# Fitting a nanobody to a charged, helical site on phosphoribosyl-ATP pyrophosphatase

A surface rich in charge poses a chemical problem: its side chains are already well served by water, and a binder must replace whatever solvation it takes away. The site considered here, on phosphoribosyl-ATP pyrophosphatase from Euryarchaeota, mixes acidic, basic and hydrophobic residues across helices and a short loop. The binder is a 117-residue nanobody. All structures, and all gains, losses and ties described below, are estimated by computation rather than measured.

Target sequence: MILDELYDVLMDRKINPKEGSYTSKLLYHQKGVNKILEKLGEECVELILAVKDGKREEIVYETADLVYHLLVLLVKLDIKLEEIWKELERRRK

Starting nanobody: QVQLAESGGGLVQPGGSLRLSCSASGGYDSFKIMGWYRQAPGKQRELVASIRIRGSGKTNYADSVKGRFTISRDNVEKRVYLEMNNLKPEDTAVYYCNADTPIEGYWGQGTQVTVSS

Predicted starting complex, target first:
């Protein structure tokens, strides 16, 4: 539910870009999808650092931030979030 | 009600220094990144420097300012700063404070920096 809602907001930033919005800046960066891939790598490092620091609040924040960037990537590639849910359901069996 | 206020601009000779400050009233805890953009007459607004508000405080700089400018944050006072050293005429521009949440972007009104003999 919350991830589906977030996905829809991010899709709105693709369809109706807002100048200055971080999401729109990523989706329309002149480097294309490579900018989003760069950010995924950087945010993985932030999560690693948060875990090594042992600060629970920062771990939660960086985990949520990584999930956010994954959703931006899916929006960029026009992959529907339900495709991810179907794959996860398959793995639960 | 996010408001960004810049200060510290002015006229300076080449080789001189300025320190820009940006204060945020409201919304600071939701910012992912803050930074400075600049726009010279007839040119597009360009990123100068940015700093991650949470976590490591990772910085990013335009190639044209690396080694001369330093961005920093004060999360207690909810401010970011841009220390500008060895200023050059090509640094002349209106400098804008920017703050981004994932969803929304916010801008200050801008402060003029002029580097001239």
């Amino acid at each position: 539910m919350i991830l589906d809602e977030l996905y829809d907001v991010l899709m709105d930033r693709k369809i109706n870009p807002k100048e200055g919005s971080y999401t729109s800046k990523l989706l329309y960066h002149q480097k294309g999808v490579n900018k989003i891939l760069e950010k995924l790598g950087e945010e993985c490092v932030e999560l690693i650092l948060a875990v090594k620091d042992g600060k629970r609040e920062e771990i939660v924040y960086e985990t949520a931030d990584l999930v956010y960037h994954l959703l931006v990537l899916l929006v960029k590639l026009d992959i529907k979030l339900e495709e991810i849910w179907k794959e996860l359901e398959r793995r639960r069996k | 009600q996010v408001q960004l206020a810049e200060s510290g601009g002015g006229l300076v000779q080449p080789g001189g220094s300025l320190r820009l400050s940006c204060s945020a009233s409201g919304g600071y805890d939701s910012f992912k990144i803050m930074g400075w953009y600049r726009q010279a007459p007839g040119k597009q607004r360009e990123l100068v420097a940015s700093i991650r508000i949470r976590g490591s405080g990772k910085t990013n700089y335009a190639d044209s300012v690396k080694g001369r400018f330093t961005i920093s944050r004060d999360n207690v006072e909810k401010r970011v700063y841009l220390e500008m050293n060895n200023l050059k005429p090509e640094d002349t521009a209106v400098y804008y404070c920017n703050a981004d949440t994932p969803i929304e972007g916010y801008w200050g009104q801008g402060t003029q920096v002029t580097v001239s003999s």

Numbering runs sequentially along each chain, without an antibody scheme. At the start, binder K32 in CDR1 and R52 and R54 in CDR2 pair with the target's helical carboxylates. CDR3 lies along the target's K18–S21 loop and reaches V9, R13, Y22 and Y68. Each trial alters the running best, initially this design, and is compared with it.

## Trial 1: R52K+P102L

The predicted effect is negative, and the starting design stays. Binder R52 originally forms salt bridges with target E43, E46, E62 and D65, while P102 in CDR3 meets Y68 and hydrogen-bonds through its backbone to T23. Lysine keeps the charge but lacks arginine's broad hydrogen-bonding group, and leucine frees the backbone from proline's ring. The variant cannot be placed reliably on the target, so its contacts cannot tell us which change matters.

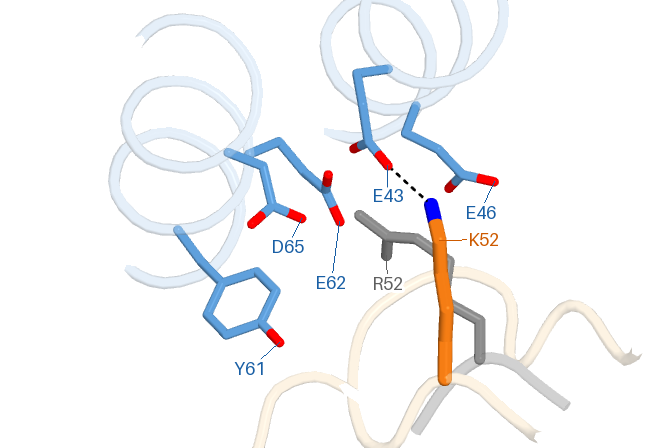
R52K near target E43, E46, E62 and D65, with the old side chain gray, the new one orange and target residues blue. Throughout, dashed lines are the polar contacts of just the one model drawn; the text counts only contacts that most of the models share.

## Trial 2: R54G+E104D

This pair is predicted to be deleterious and is dropped. Glycine removes the binder side chain that pairs with target E58 and rests against Y61. In CDR3, aspartate shortens the acid that bridges to target R13 and K18. Either could matter, but the modelled binding position is again too uncertain to interpret.

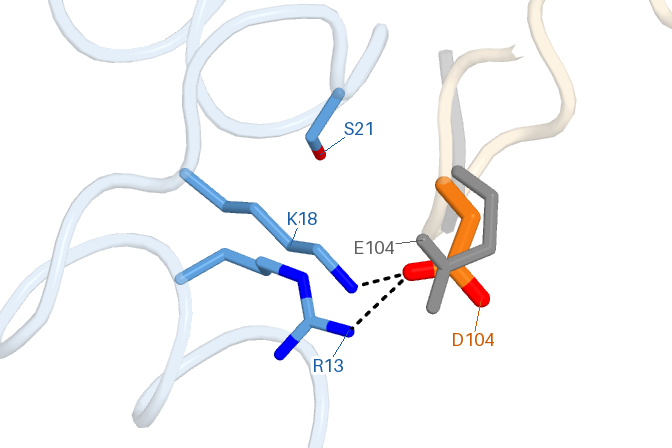
E104D beside target R13, K18 and S21.

## Trial 3: S56H

The modelled interface improves, and H56 enters the running best. Like serine, this CDR2 histidine hydrogen-bonds to target E46 through both backbone and side chain, but it also lies against E46 and L49. The ring probably helps by covering more surface while preserving the polar interactions. Elsewhere, binder T101 gains a backbone hydrogen bond with target Y22.

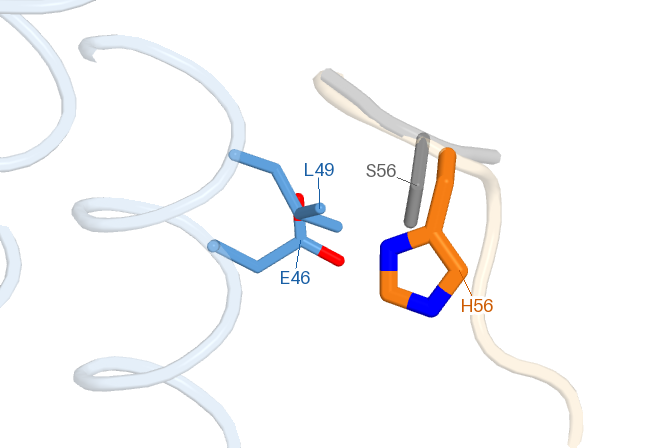
S56H beside target E46 and L49.

## Trial 4: K32Y+I103Y+G105V

The combination is predicted to be strongly advantageous, and all three changes are carried forward. Binder Y32 gives up lysine's salt bridges to target E43 and D65, but hydrogen-bonds to D65 and stays against Y22. In CDR3, Y103 keeps the contact with target V9 and the backbone hydrogen bond to R13 while extending to L6. V105 fits against target K18, G20 and S21, a loop that glycine only grazes.

Framework residues Y37, R45 and L47 also gain contacts, whereas binder R52 loses its bridges to target E46 and E62. Added packing appears to outweigh lost ion pairs, though no single change can take the credit.

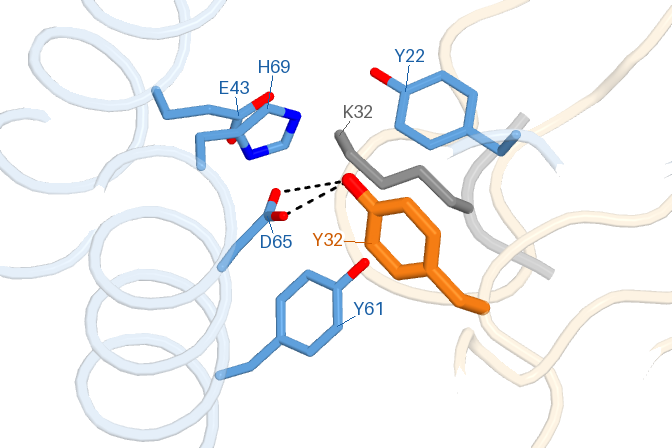
K32Y among target Y22, E43, Y61, D65 and H69.

## Trial 5: I33L+R54I+Y103V

The modelled interface deteriorates sharply, so none of these is retained. Binder L33 still touches target Y22, and I54 still touches Y61. V103 keeps its backbone bond to target R13 but loses L6 and V9, and neighboring P102 loses target Y68. The uncovered hydrophobic surface is the likeliest cause, although the changes are not separated here.

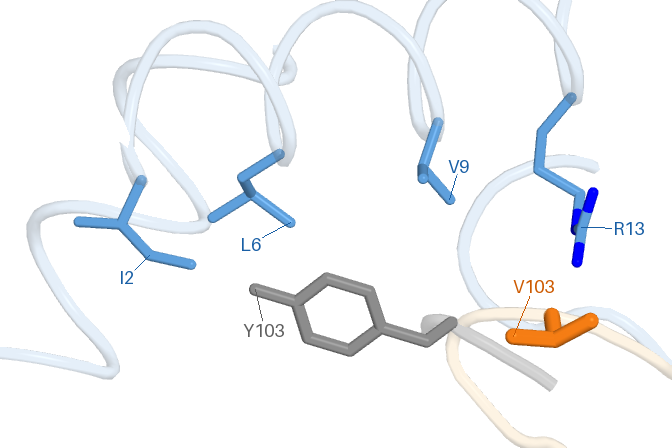
Y103V facing target I2, L6, V9 and R13.

## Trial 6: P102Q+V105Q

These changes are predicted to be neutral, and the running best is unchanged. Binder Q102 keeps contact with target Y68 but lacks the backbone bond to R13 that proline makes at this stage. Q105 touches target S21 but no longer K18 or G20. Both positions seem able to accept a flexible polar side chain, despite the thinner contacts.

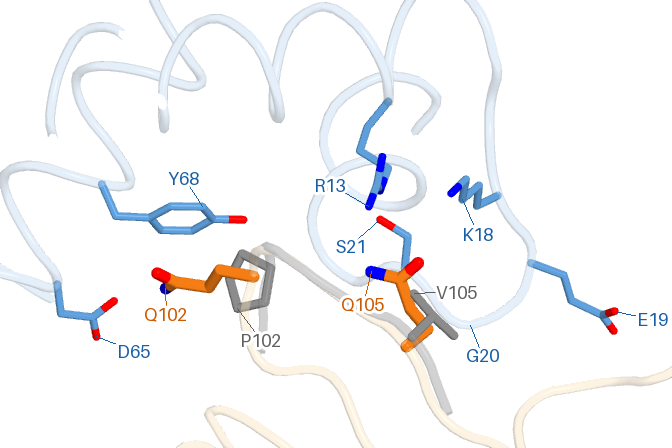
P102Q and V105Q near target R13, the K18–S21 loop and Y68.

## Trial 7: Y103V

On its own, this change is far inferior by the score, and tyrosine stays. The backbone bond to target R13 survives, but the contacts with L6 and V9 disappear. A new salt bridge from binder E104 to target K18 does not compensate. This isolates position 103 and suggests that valine is too short to cover the hydrophobic face of that helix. Such a loss could account for much of trial 5.

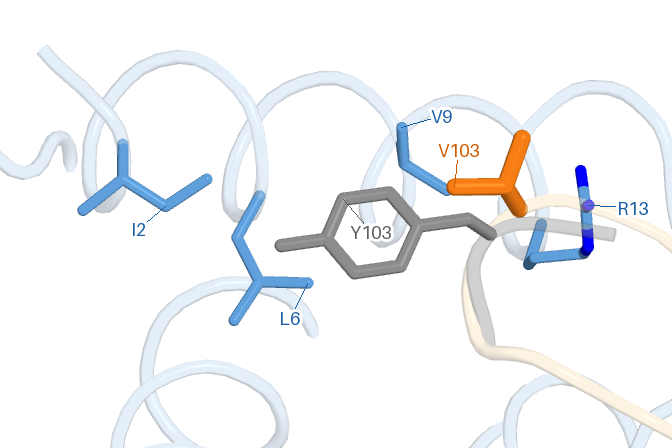
Y103V, made alone, beside target I2, L6, V9 and R13.

## Trial 8: D100N+Y103N

The predicted effect is strongly negative, and the pair is discarded. Binder N100 keeps aspartate's hydrogen bond to the backbone of target Y22, adds another to G20 and touches S21. Small, polar N103, however, loses target L6 and V9. As with valine, extra polar contacts elsewhere apparently cannot replace the ring's packing.

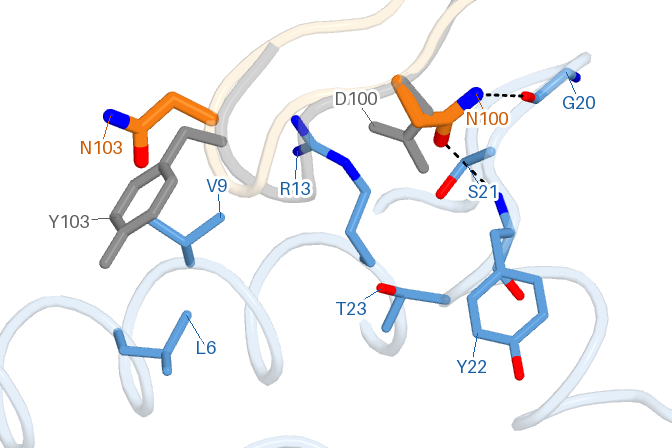
D100N and Y103N near target L6, V9, R13, G20, S21 and Y22.

## Trial 9: R54G+P102L

Together these are predicted to be beneficial, and both join the running best. Binder L102 gives up proline's backbone bond to target R13 but contacts Y22 as well as Y68, a natural setting for an aliphatic side chain. G54 leaves only a marginal contact with target Y61, where arginine had rested. The new leucine contact is a plausible, unisolated source of the gain.

Both changes appeared in unfavorable pairs in trials 1 and 2. That casts suspicion on R52K and E104D, although the surrounding sequence has since changed.

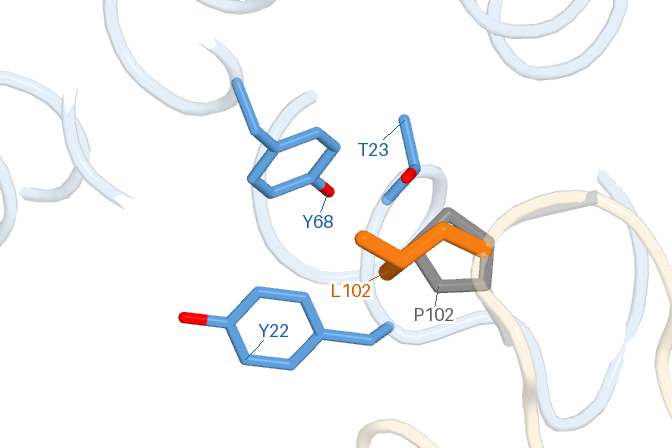
P102L beside target Y22, T23 and Y68.

## Trial 10: Y103M+V105R

The variant is inferior by the score and is set aside. Binder M103 reaches target L6 and V9, whereas tyrosine in the running best now contacts L6 without V9. R105 keeps valine's loop contacts and hydrogen-bonds to the backbone of target E19, but brings positive charge close to R13. Repulsion may contribute, as may replacing a rigid ring with a flexible chain.

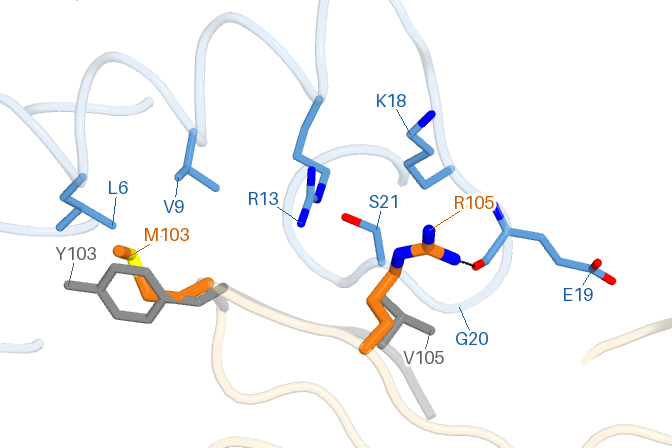
Y103M and V105R near target L6, V9, R13 and the K18–S21 loop.

## Trial 11: Y32R+L102P+Y103I

This set is predicted to be severely damaging and is not kept. Binder R32 restores salt bridges to target E43 and D65 and hydrogen-bonds to H69. Meanwhile, P102 loses target Y22 and I103 loses L6. This roughly reverses the earlier exchange of ion pairs for packing, and supports the inference that packing is worth more at these positions.

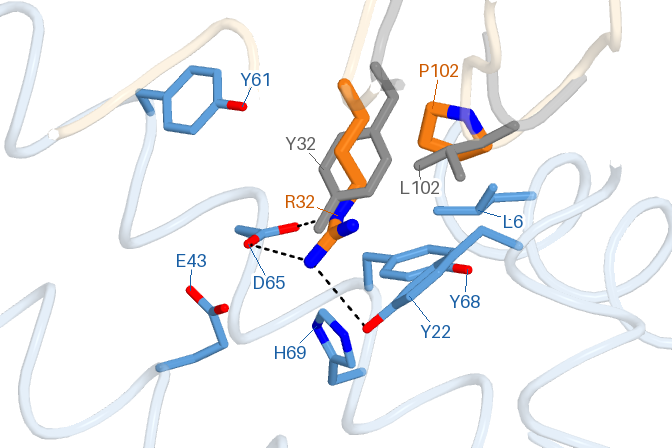
Y32R and L102P among target Y22, E43, D65, Y68 and H69.

## Trial 12: L102D+E104P

The predicted effect is heavily negative, leaving the running best in place. Aspartate puts a charge where binder L102 meets target Y22 and Y68. Proline constrains the CDR3 backbone at E104, which by now only brushes target R13 and K18. Either could disrupt the loop, but no dependable model of the complex emerges to distinguish them.

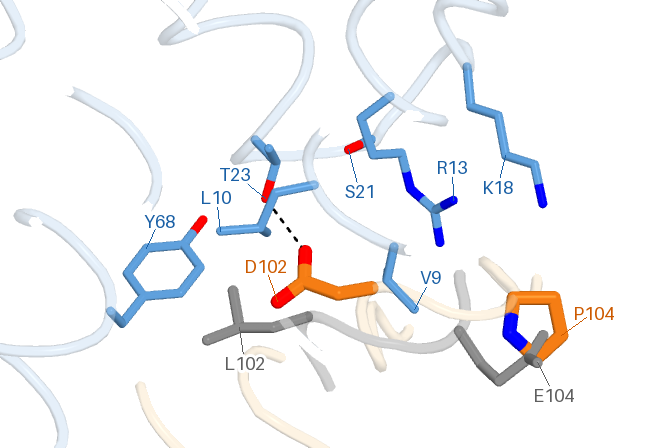
L102D and E104P near target V9, R13, K18, T23 and Y68.

## Trial 13: G55L+D100Q+Y103R

The modelled interface deteriorates greatly, and the changes are dropped. In CDR2, L55 reaches target E57, whereas glycine only skims Y61 and E62. Binder Q100 adds a hydrogen bond to the backbone of target G20. R103 pairs with target E5 but abandons L6, and binder Y32 loses target D65. Length alone seems insufficient at 103 when the side chain ends in a charge.

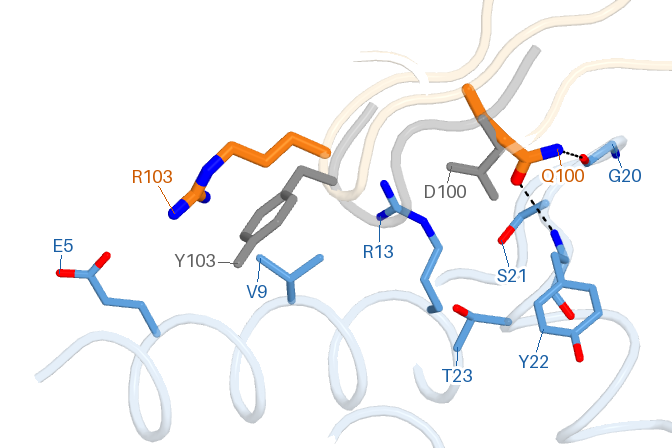
D100Q and Y103R near target E5, V9, R13, G20 and Y22.

## Trial 14: Y32W+E104Q+V105F

This variant is far inferior by the score and is not adopted. Binder W32 keeps target Y22 and the hydrogen bond to D65, and also reaches Y68. Q104 remains peripheral, while F105 adds target R13 to its loop contacts. The neighbors rearrange, however: binder L102 exchanges target Y22 for L6, and Y103 exchanges L6 for V9. The larger rings may displace CDR3, but the contacts do not clearly explain so large a loss.

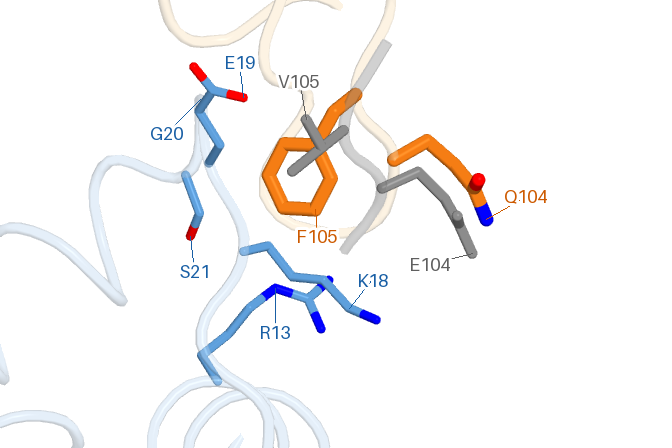
E104Q and V105F beside target R13 and the K18–S21 loop.

## Trial 15: R52H+G54Y+Y103R

The combination is predicted to be highly deleterious, so the running best stands. Binder H52 touches target Y22 but loses arginine's salt bridges to E43 and D65. Y54 restores contact with target Y61, while R103 again loses L6. Both the acidic patch and the hydrophobic helix lose a partner, and their shares of the penalty cannot be separated.

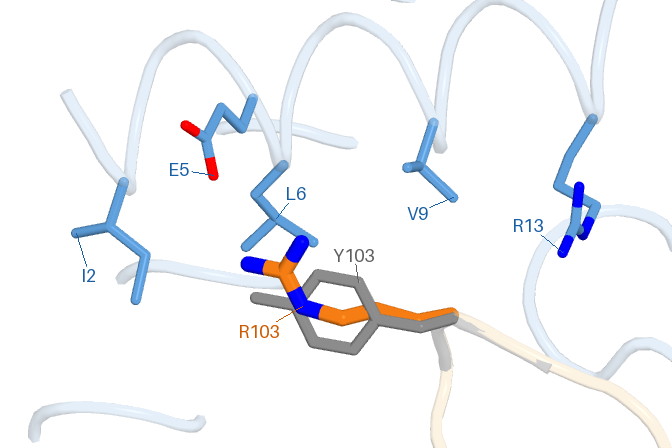
Y103R facing target I2, E5, L6, V9 and R13.

## Trial 16: L102S+Y103V

The modelled interface deteriorates markedly, and neither change is kept. Binder S102 retains target Y68 but loses Y22. V103 touches target V9 this time, yet still misses L6. Contact with V9 therefore seems a poor substitute for the ring's longer reach, although serine may add to the loss.

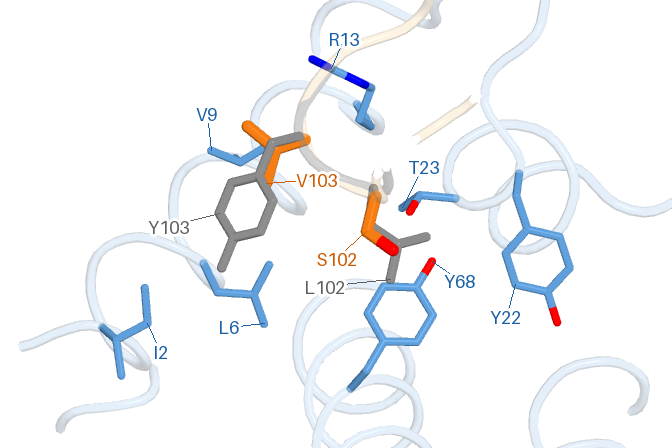
L102S and Y103V near target L6, V9, R13, Y22 and Y68.

## Trial 17: K58G+Y103F+V105L

These changes are predicted to be tolerated, with no clear gain, and are not carried forward. G58 removes a CDR2 salt bridge to target E42, and binder L105 keeps target G20 and S21 but loses K18. F103 retains target L6 and spreads onto I2 and E5. The ring, more than tyrosine's hydroxyl, appears to be what matters, though gains and losses could be cancelling.

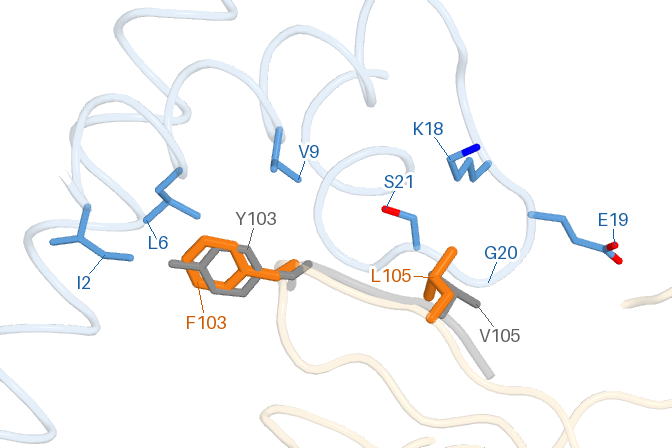
Y103F and V105L near target I2, L6, V9 and the K18–S21 loop.

## What this target wants from a binder

The overall best design comes from trial 9 and carries K32Y+R54G+S56H+P102L+Y103, with Y103 replacing the original isoleucine, together with G105V. It is far superior to the start by the score, and its interface is predicted with confidence.

Final nanobody: QVQLAESGGGLVQPGGSLRLSCSASGGYDSFYIMGWYRQAPGKQRELVASIRIGGHGKTNYADSVKGRFTISRDNVEKRVYLEMNNLKPEDTAVYYCNADTLYEVYWGQGTQVTVSS

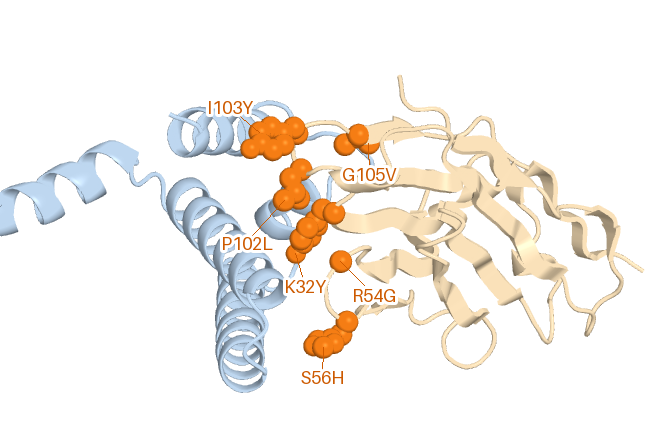
The final complex, with the target pale blue, the binder pale orange and side chains that differ from the start as orange spheres.

The predictions most clearly favor an aromatic ring at binder position 103, reaching target L6 while its backbone bonds to R13. They also favor leucine at 102 against target Y22 and Y68, tyrosine at 32 against Y22 and D65, and valine at 105 on the K18–S21 loop. Those choices were tested only in combinations, and glutamine at 102 and 105 is tolerated in one of them.

Around this core, the models favor keeping binder R52 opposite target E43 and D65, with N98 and D100 bonding to the backbone of G20 and Y22. Framework residues Y37, R45, L47 and W107 complete the contact around the target loop. Histidine at 56 is beneficial on its own, although it is not among the final model's main contacts, and position 54 needs no side chain.

The predictions chiefly argue against short or charged residues at binder 103. More tentatively, they disfavor positive charge or a bulky ring at 105, and aspartate at 102 combined with proline at 104. Despite the site's many charges, they do not favor adding salt bridges at the expense of packing against target L6 and Y22.